A tryptophan on a helix, with a methionine and a lysine close by, marks the site on this target, a helix-turn-helix transcriptional regulator from Roseburia. The binder was a 124-residue nanobody. All structures and binding effects here are computational predictions, with no experimental measurements behind them.

Target sequence: MGLNNRVQMYRWKKKWSEEQLSRAAGVSRSVICKLENGANVNPTAEVAFRLADALNVDVRELFYYKGGEQDHGG

Starting nanobody: EVQLVESGGGLVQPGGSLRLSCAASGRISNIDSSGWYRQAPGKGRELVAGIEASGSVLGYADSVKGRFTISRDNAKNTLYLQMNSLRPEDTAVYYCAFGEAVYRGGIRLLRTYWGQGTLVTVSS

Residues are numbered sequentially along each chain, not by an antibody scheme. Initially, the nanobody's Leu47 (framework) and Leu58 (CDR2) rested against the target's Trp12, while CDR3 reached target Arg6, Glu61 and the C-terminal tail. Every substitution was made in the nanobody, and each mutant was compared with the reference, the best design up to that point.

## Leu58Arg and Gly59Ala

This CDR2 double mutant underperformed in silico. Leu58 had lain against target Trp12 and Lys13, with Gly59 just brushing Trp12. The mutant could not be placed reliably on the target. A positive charge beside Lys13 may have been unwelcome, but the alanine could also have been responsible.

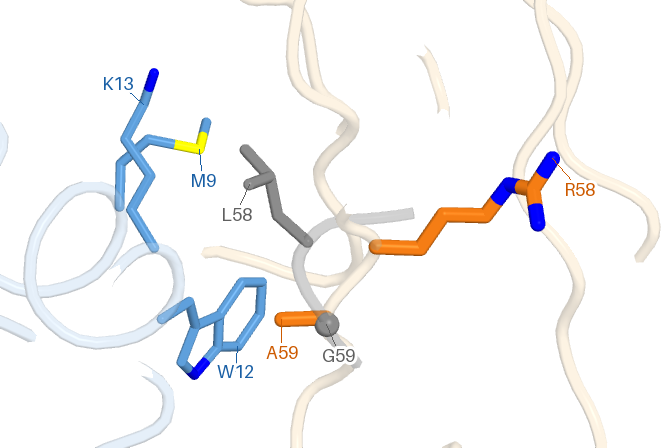
Leu58Arg and Gly59Ala laid onto the earlier pose near target Met9, Trp12 and Lys13, with old side chains gray, new ones orange and target residues blue. In every panel, a dashed line is a polar contact in that particular model; the text follows the consensus of the predictions, so the two can differ.

## Arg104Leu

Computed binding stayed about level with Arg104Leu in CDR3. The arginine had only grazed target Asp71; the leucine found no consistent partner, and the nanobody repositioned. This charge apparently contributed little in the starting design.

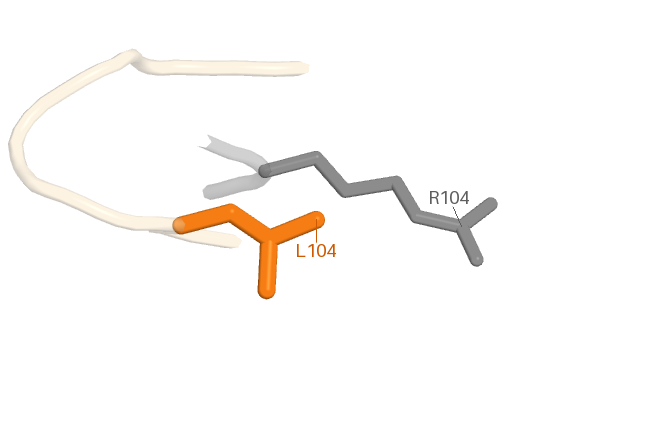
Arg104Leu, with the old binder laid onto the new pose and no target residue close enough to draw.

## Leu110Asp

Leu110Asp, in CDR3, ranked lower. The leucine had nestled against target Arg6, Tyr10 and Glu61, whereas the mutant had no dependable binding arrangement. Even charged side chains have nonpolar stems that a leucine can cover. Aspartate probably gave up that packing while bringing a like charge toward Glu61.

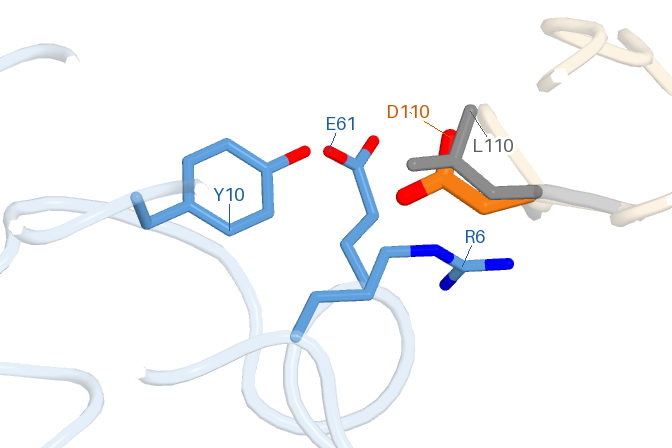
Leu110Asp laid onto the earlier pose beside target Arg6, Tyr10 and Glu61.

## Gly50Lys

With Gly50Lys in CDR2, computed binding went down. The glycine had made glancing contact with target Met9 and Trp12, and the mutant's placement was uncertain. A long, charged side chain may not have fitted against these nonpolar residues.

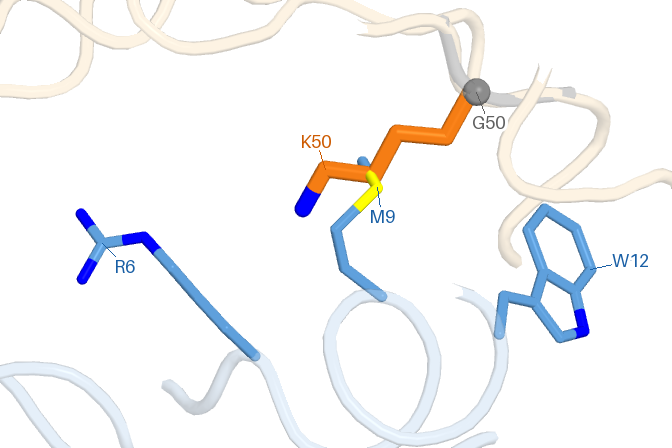
Gly50Lys laid onto the earlier pose near target Arg6, Met9 and Trp12.

## Arg111Gln

The CDR3 mutant Arg111Gln ranked roughly alongside the reference. Arginine had leaned on Glu69 and Gln70 in the target's tail; glutamine only skimmed target Arg6 and Gln70 as the nanobody settled differently. The lost packing seemed dispensable, or was offset by the movement.

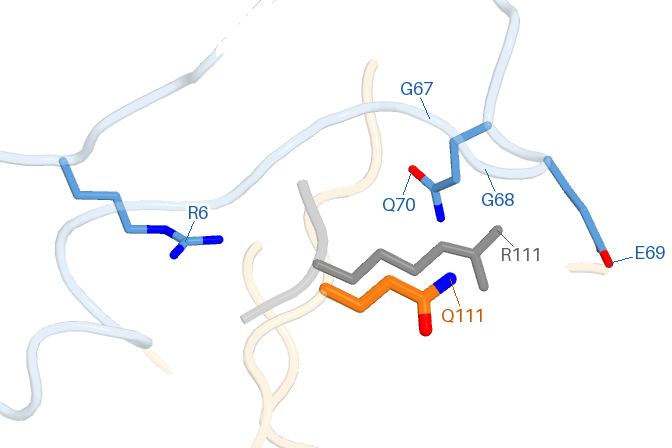
Arg111Gln with target Arg6, Gly67, Gly68, Glu69 and Gln70.

## Leu58Val

Leu58Val left computed binding essentially unchanged. In a shifted binding position, the smaller CDR2 side chain kept leucine's contacts with target Trp12 and Lys13 and added Met9. A shorter hydrophobic residue apparently covered this helix adequately.

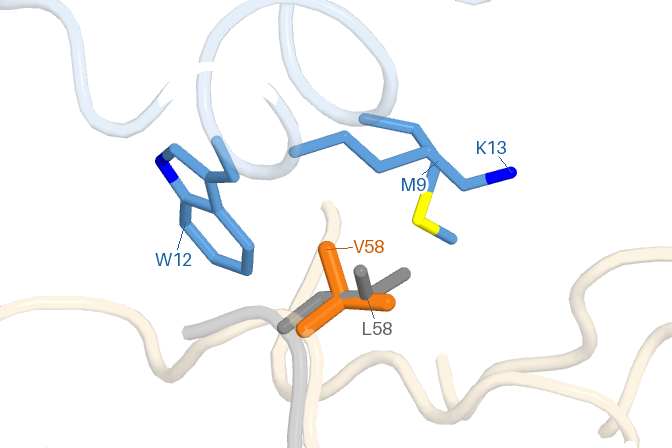
Leu58Val beside target Met9, Trp12 and Lys13.

## Leu58Ile

Leu58Ile neither outperformed nor underperformed in silico. Like valine, isoleucine met target Met9 as well as Trp12 and Lys13, and the nanobody's Arg108 gained packing against target Glu61. Extra contacts did not guarantee a better rank, and the starting design remained the reference.

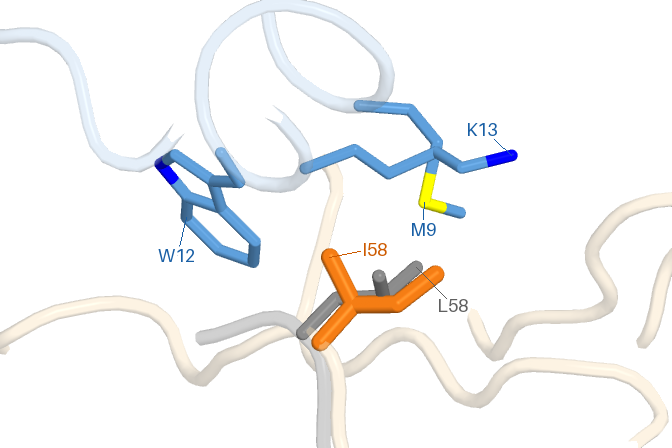
Leu58Ile beside target Met9, Trp12 and Lys13.

## Ser34Asp

Ser34Asp, in CDR1, outperformed the reference in silico by a wide margin. Serine and aspartate alike made only marginal contact with target Met9, so the contacts did not explain the gain. An effect on loop shape, or a longer-range attraction to the target's basic residues, was conceivable. This mutant became the reference.

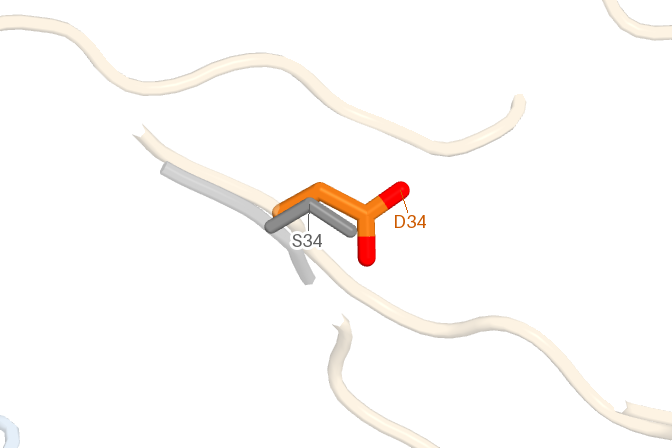
Ser34Asp, with no target residue close enough to draw.

## Leu110Ile

Computed binding went up with Leu110Ile in CDR3. In the current reference, leucine lay against target Arg6 and made a backbone hydrogen bond to Gln70. Isoleucine preserved both and also reached target Glu61.

Elsewhere, the nanobody's Asp32 gained a salt bridge to target Arg6 and its Leu109 met target Arg60 and Gln70, although its Thr112 lost a hydrogen bond to Arg6. Branching closer to the backbone may have seated the loop better while keeping it hydrophobic. Ile110 joined Asp34 in the reference.

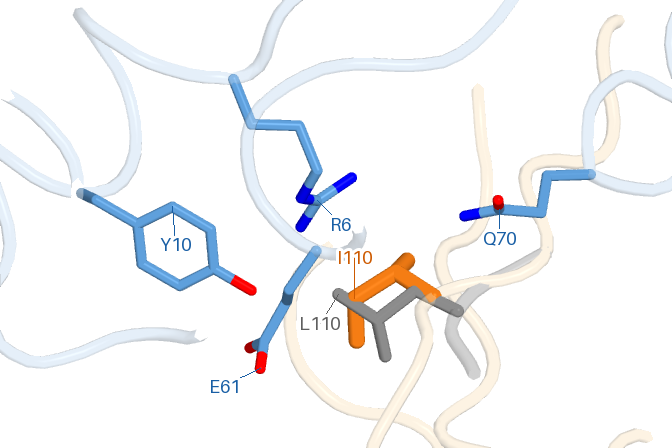
Leu110Ile among target Arg6, Tyr10, Glu61 and Gln70.

## Asp34Thr and Gly99Pro

Combining Asp34Thr in CDR1 with Gly99Pro in CDR3 sent computed binding sharply down. Thr34 remained at the fringe of target Met9, while Pro99 pressed against target Arg6, which glycine had only brushed. The nanobody's Asp32 lost its salt bridge to Arg6, and its Leu109 left target Arg60 and Gln70. Removing the aspartate, constraining CDR3 with proline, or both could have caused the drop.

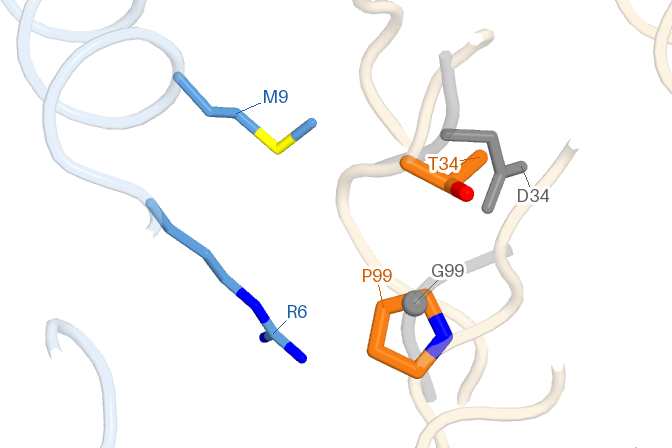
Asp34Thr and Gly99Pro with target Arg6 and Met9.

## Gly35Pro

Gly35Pro, in CDR1, underperformed in silico. Proline turned a faint contact with target Met9 into real packing, and new hydrogen bonds formed to target Lys15 and Arg6. However, the nanobody lost the Asp32 salt bridge to target Arg6, along with Leu58's packing against target Met9 and Thr112's against target Tyr64. The rigid ring may have improved a local contact at the expense of the wider fit.

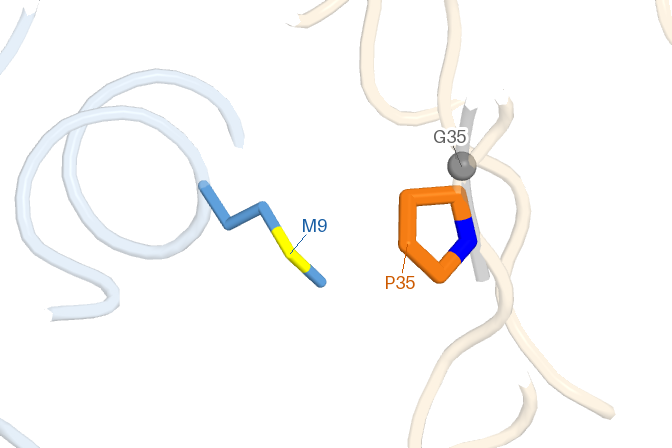
Gly35Pro next to target Met9.

## Thr112Ser

Thr112Ser in CDR3 made little difference to the ranking. Serine retained threonine's hydrogen bond and packing with target Tyr64, plus the backbone pairing with target Gln70 and His72. The nanobody's Arg45 added a hydrogen bond to target Asn4. Threonine's methyl group seemed unnecessary, but the reference stayed as it was.

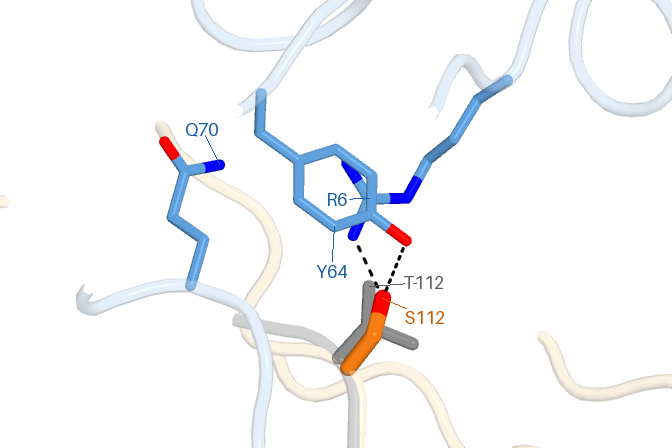
Thr112Ser with target Arg6, Tyr64 and Gln70.

## Gly99Tyr and Arg108Thr

This CDR3 double mutant ranked far lower. Tyr99 reached target Arg6, Met9 and Tyr64, far beyond glycine's light touch on Arg6, but Thr108 had no lasting contact to replace arginine's packing and salt bridge with target Glu61.

The nanobody moved: its Asp32 came near the like-charged target Glu61 and ceded target Lys13 to its Glu52, while its Leu58 left target Trp12. Added bulk and a lost charge pair were both plausible causes, and neither was tested alone.

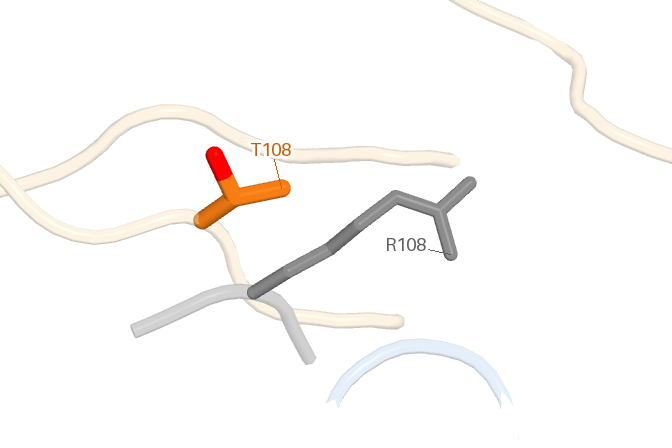
Arg108Thr, with the old binder laid onto the new pose and no target residue close enough to draw.

## Thr112Met and Tyr113Trp

Together, Thr112Met and Tyr113Trp in CDR3 ranked higher. Methionine gave up threonine's hydrogen bond to target Tyr64, but lay against both Tyr64 and Arg6 and kept the backbone pairing with target Gln70 and His72. Tryptophan, like tyrosine, rested on His72. Larger nonpolar surfaces may have outweighed the lost bond, though neither substitution could be credited separately. Both entered the reference.

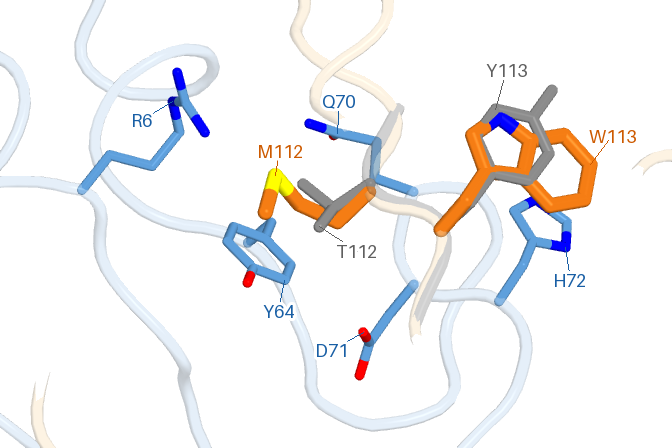
Thr112Met and Tyr113Trp with target Arg6, Tyr64, Gln70, Asp71 and His72.

## Asp32Lys

Asp32Lys in CDR1 underperformed severely in silico. Aspartate had formed salt bridges with target Arg6 and Lys13; lysine merely grazed target Glu61. The nanobody's Glu52 picked up Lys13, but its Arg111 and Trp114 lost contacts with the target's tail. Reversing the charge between these basic residues probably replaced attraction with repulsion.

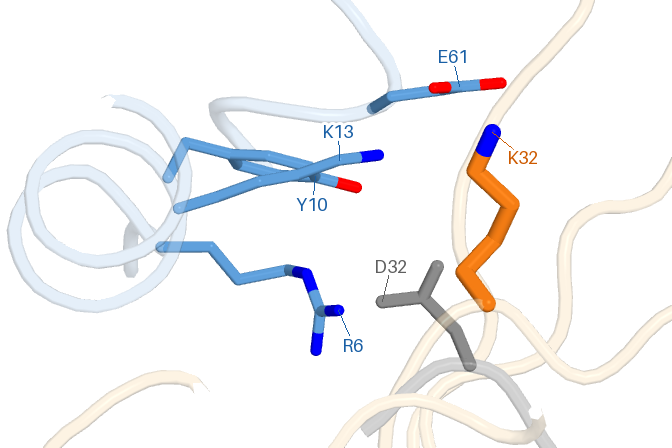
Asp32Lys among target Arg6, Tyr10, Lys13 and Glu61.

## Ile107Leu

Computed binding hardly moved with Ile107Leu in CDR3. Isoleucine had sat against target Asp58, whereas leucine made only light contact with Asp58 and Arg60. Close packing here appeared to matter little, and Ile107 was kept.

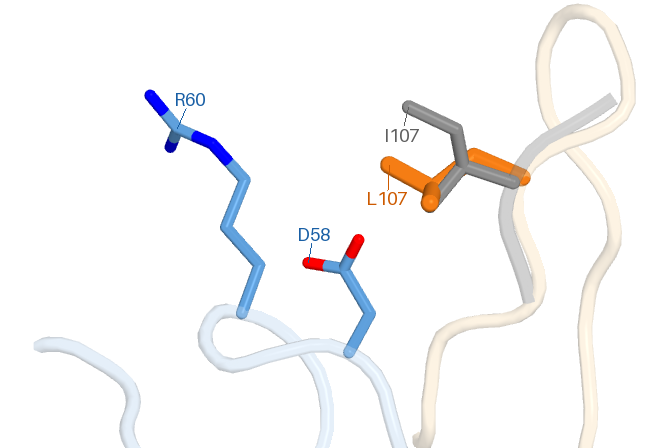
Ile107Leu near target Asp58 and Arg60.

## Gly50Glu

Gly50Glu in CDR2 ranked much lower. Glycine had sat just within reach of target Met9 and Trp12, and the mutant yielded no trustworthy complex. Since lysine had also lowered the rank, the sign of the charge was unlikely to be the issue. Crowding, or burying any charge here, better fitted both results.

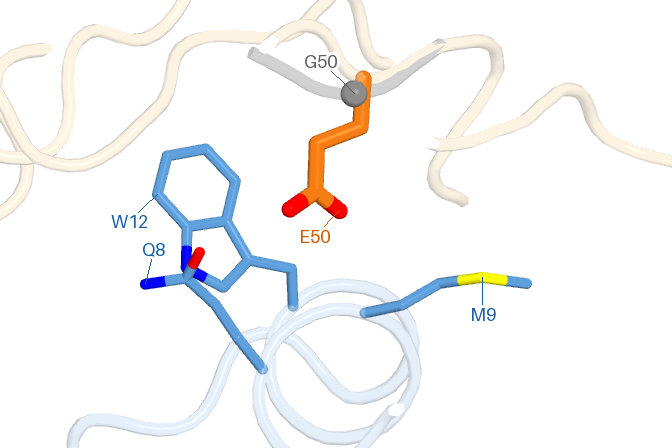
Gly50Glu laid onto the earlier pose near target Gln8, Met9 and Trp12.

## The resulting design

The best design carried Ser34Asp, Leu110Ile, Thr112Met and Tyr113Trp. It far outperformed the starting nanobody in silico, with a confidently predicted interface.

Final nanobody: EVQLVESGGGLVQPGGSLRLSCAASGRISNIDSDGWYRQAPGKGRELVAGIEASGSVLGYADSVKGRFTISRDNAKNTLYLQMNSLRPEDTAVYYCAFGEAVYRGGIRLIRMWWGQGTLVTVSS

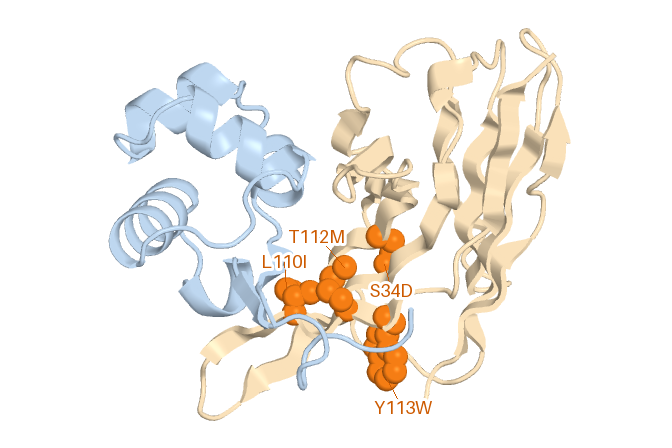
The final complex, with the target pale blue, the binder pale orange and side chains that differ from the start as orange spheres.

## What the predictions favored

Against the target's Met9 and Trp12, the predictions favored hydrophobic cover from the nanobody's Leu47 and position 58, where leucine, valine and isoleucine served similarly, with glycine left at position 50. Target Arg6 and Lys13 called for an acidic partner, Asp32. Aspartate was also strongly favored at nanobody position 34, for reasons the contacts left open.

In CDR3, the favored arrangement set Ile110 against target Arg6 and Glu61, with Arg108 pairing with Glu61. Met112 and Trp113, tested only together, covered target Tyr64 and His72, while the nanobody's backbone at positions 110, 112 and 114 hydrogen-bonded to the target's tail.

The predictions argued against lysine at nanobody position 32, proline at 35, long charged side chains at 50 and aspartate at 110. Arginine at 58, proline or tyrosine at 99 and threonine at 108 also warranted caution, although each appeared only in a lower-ranking double mutant.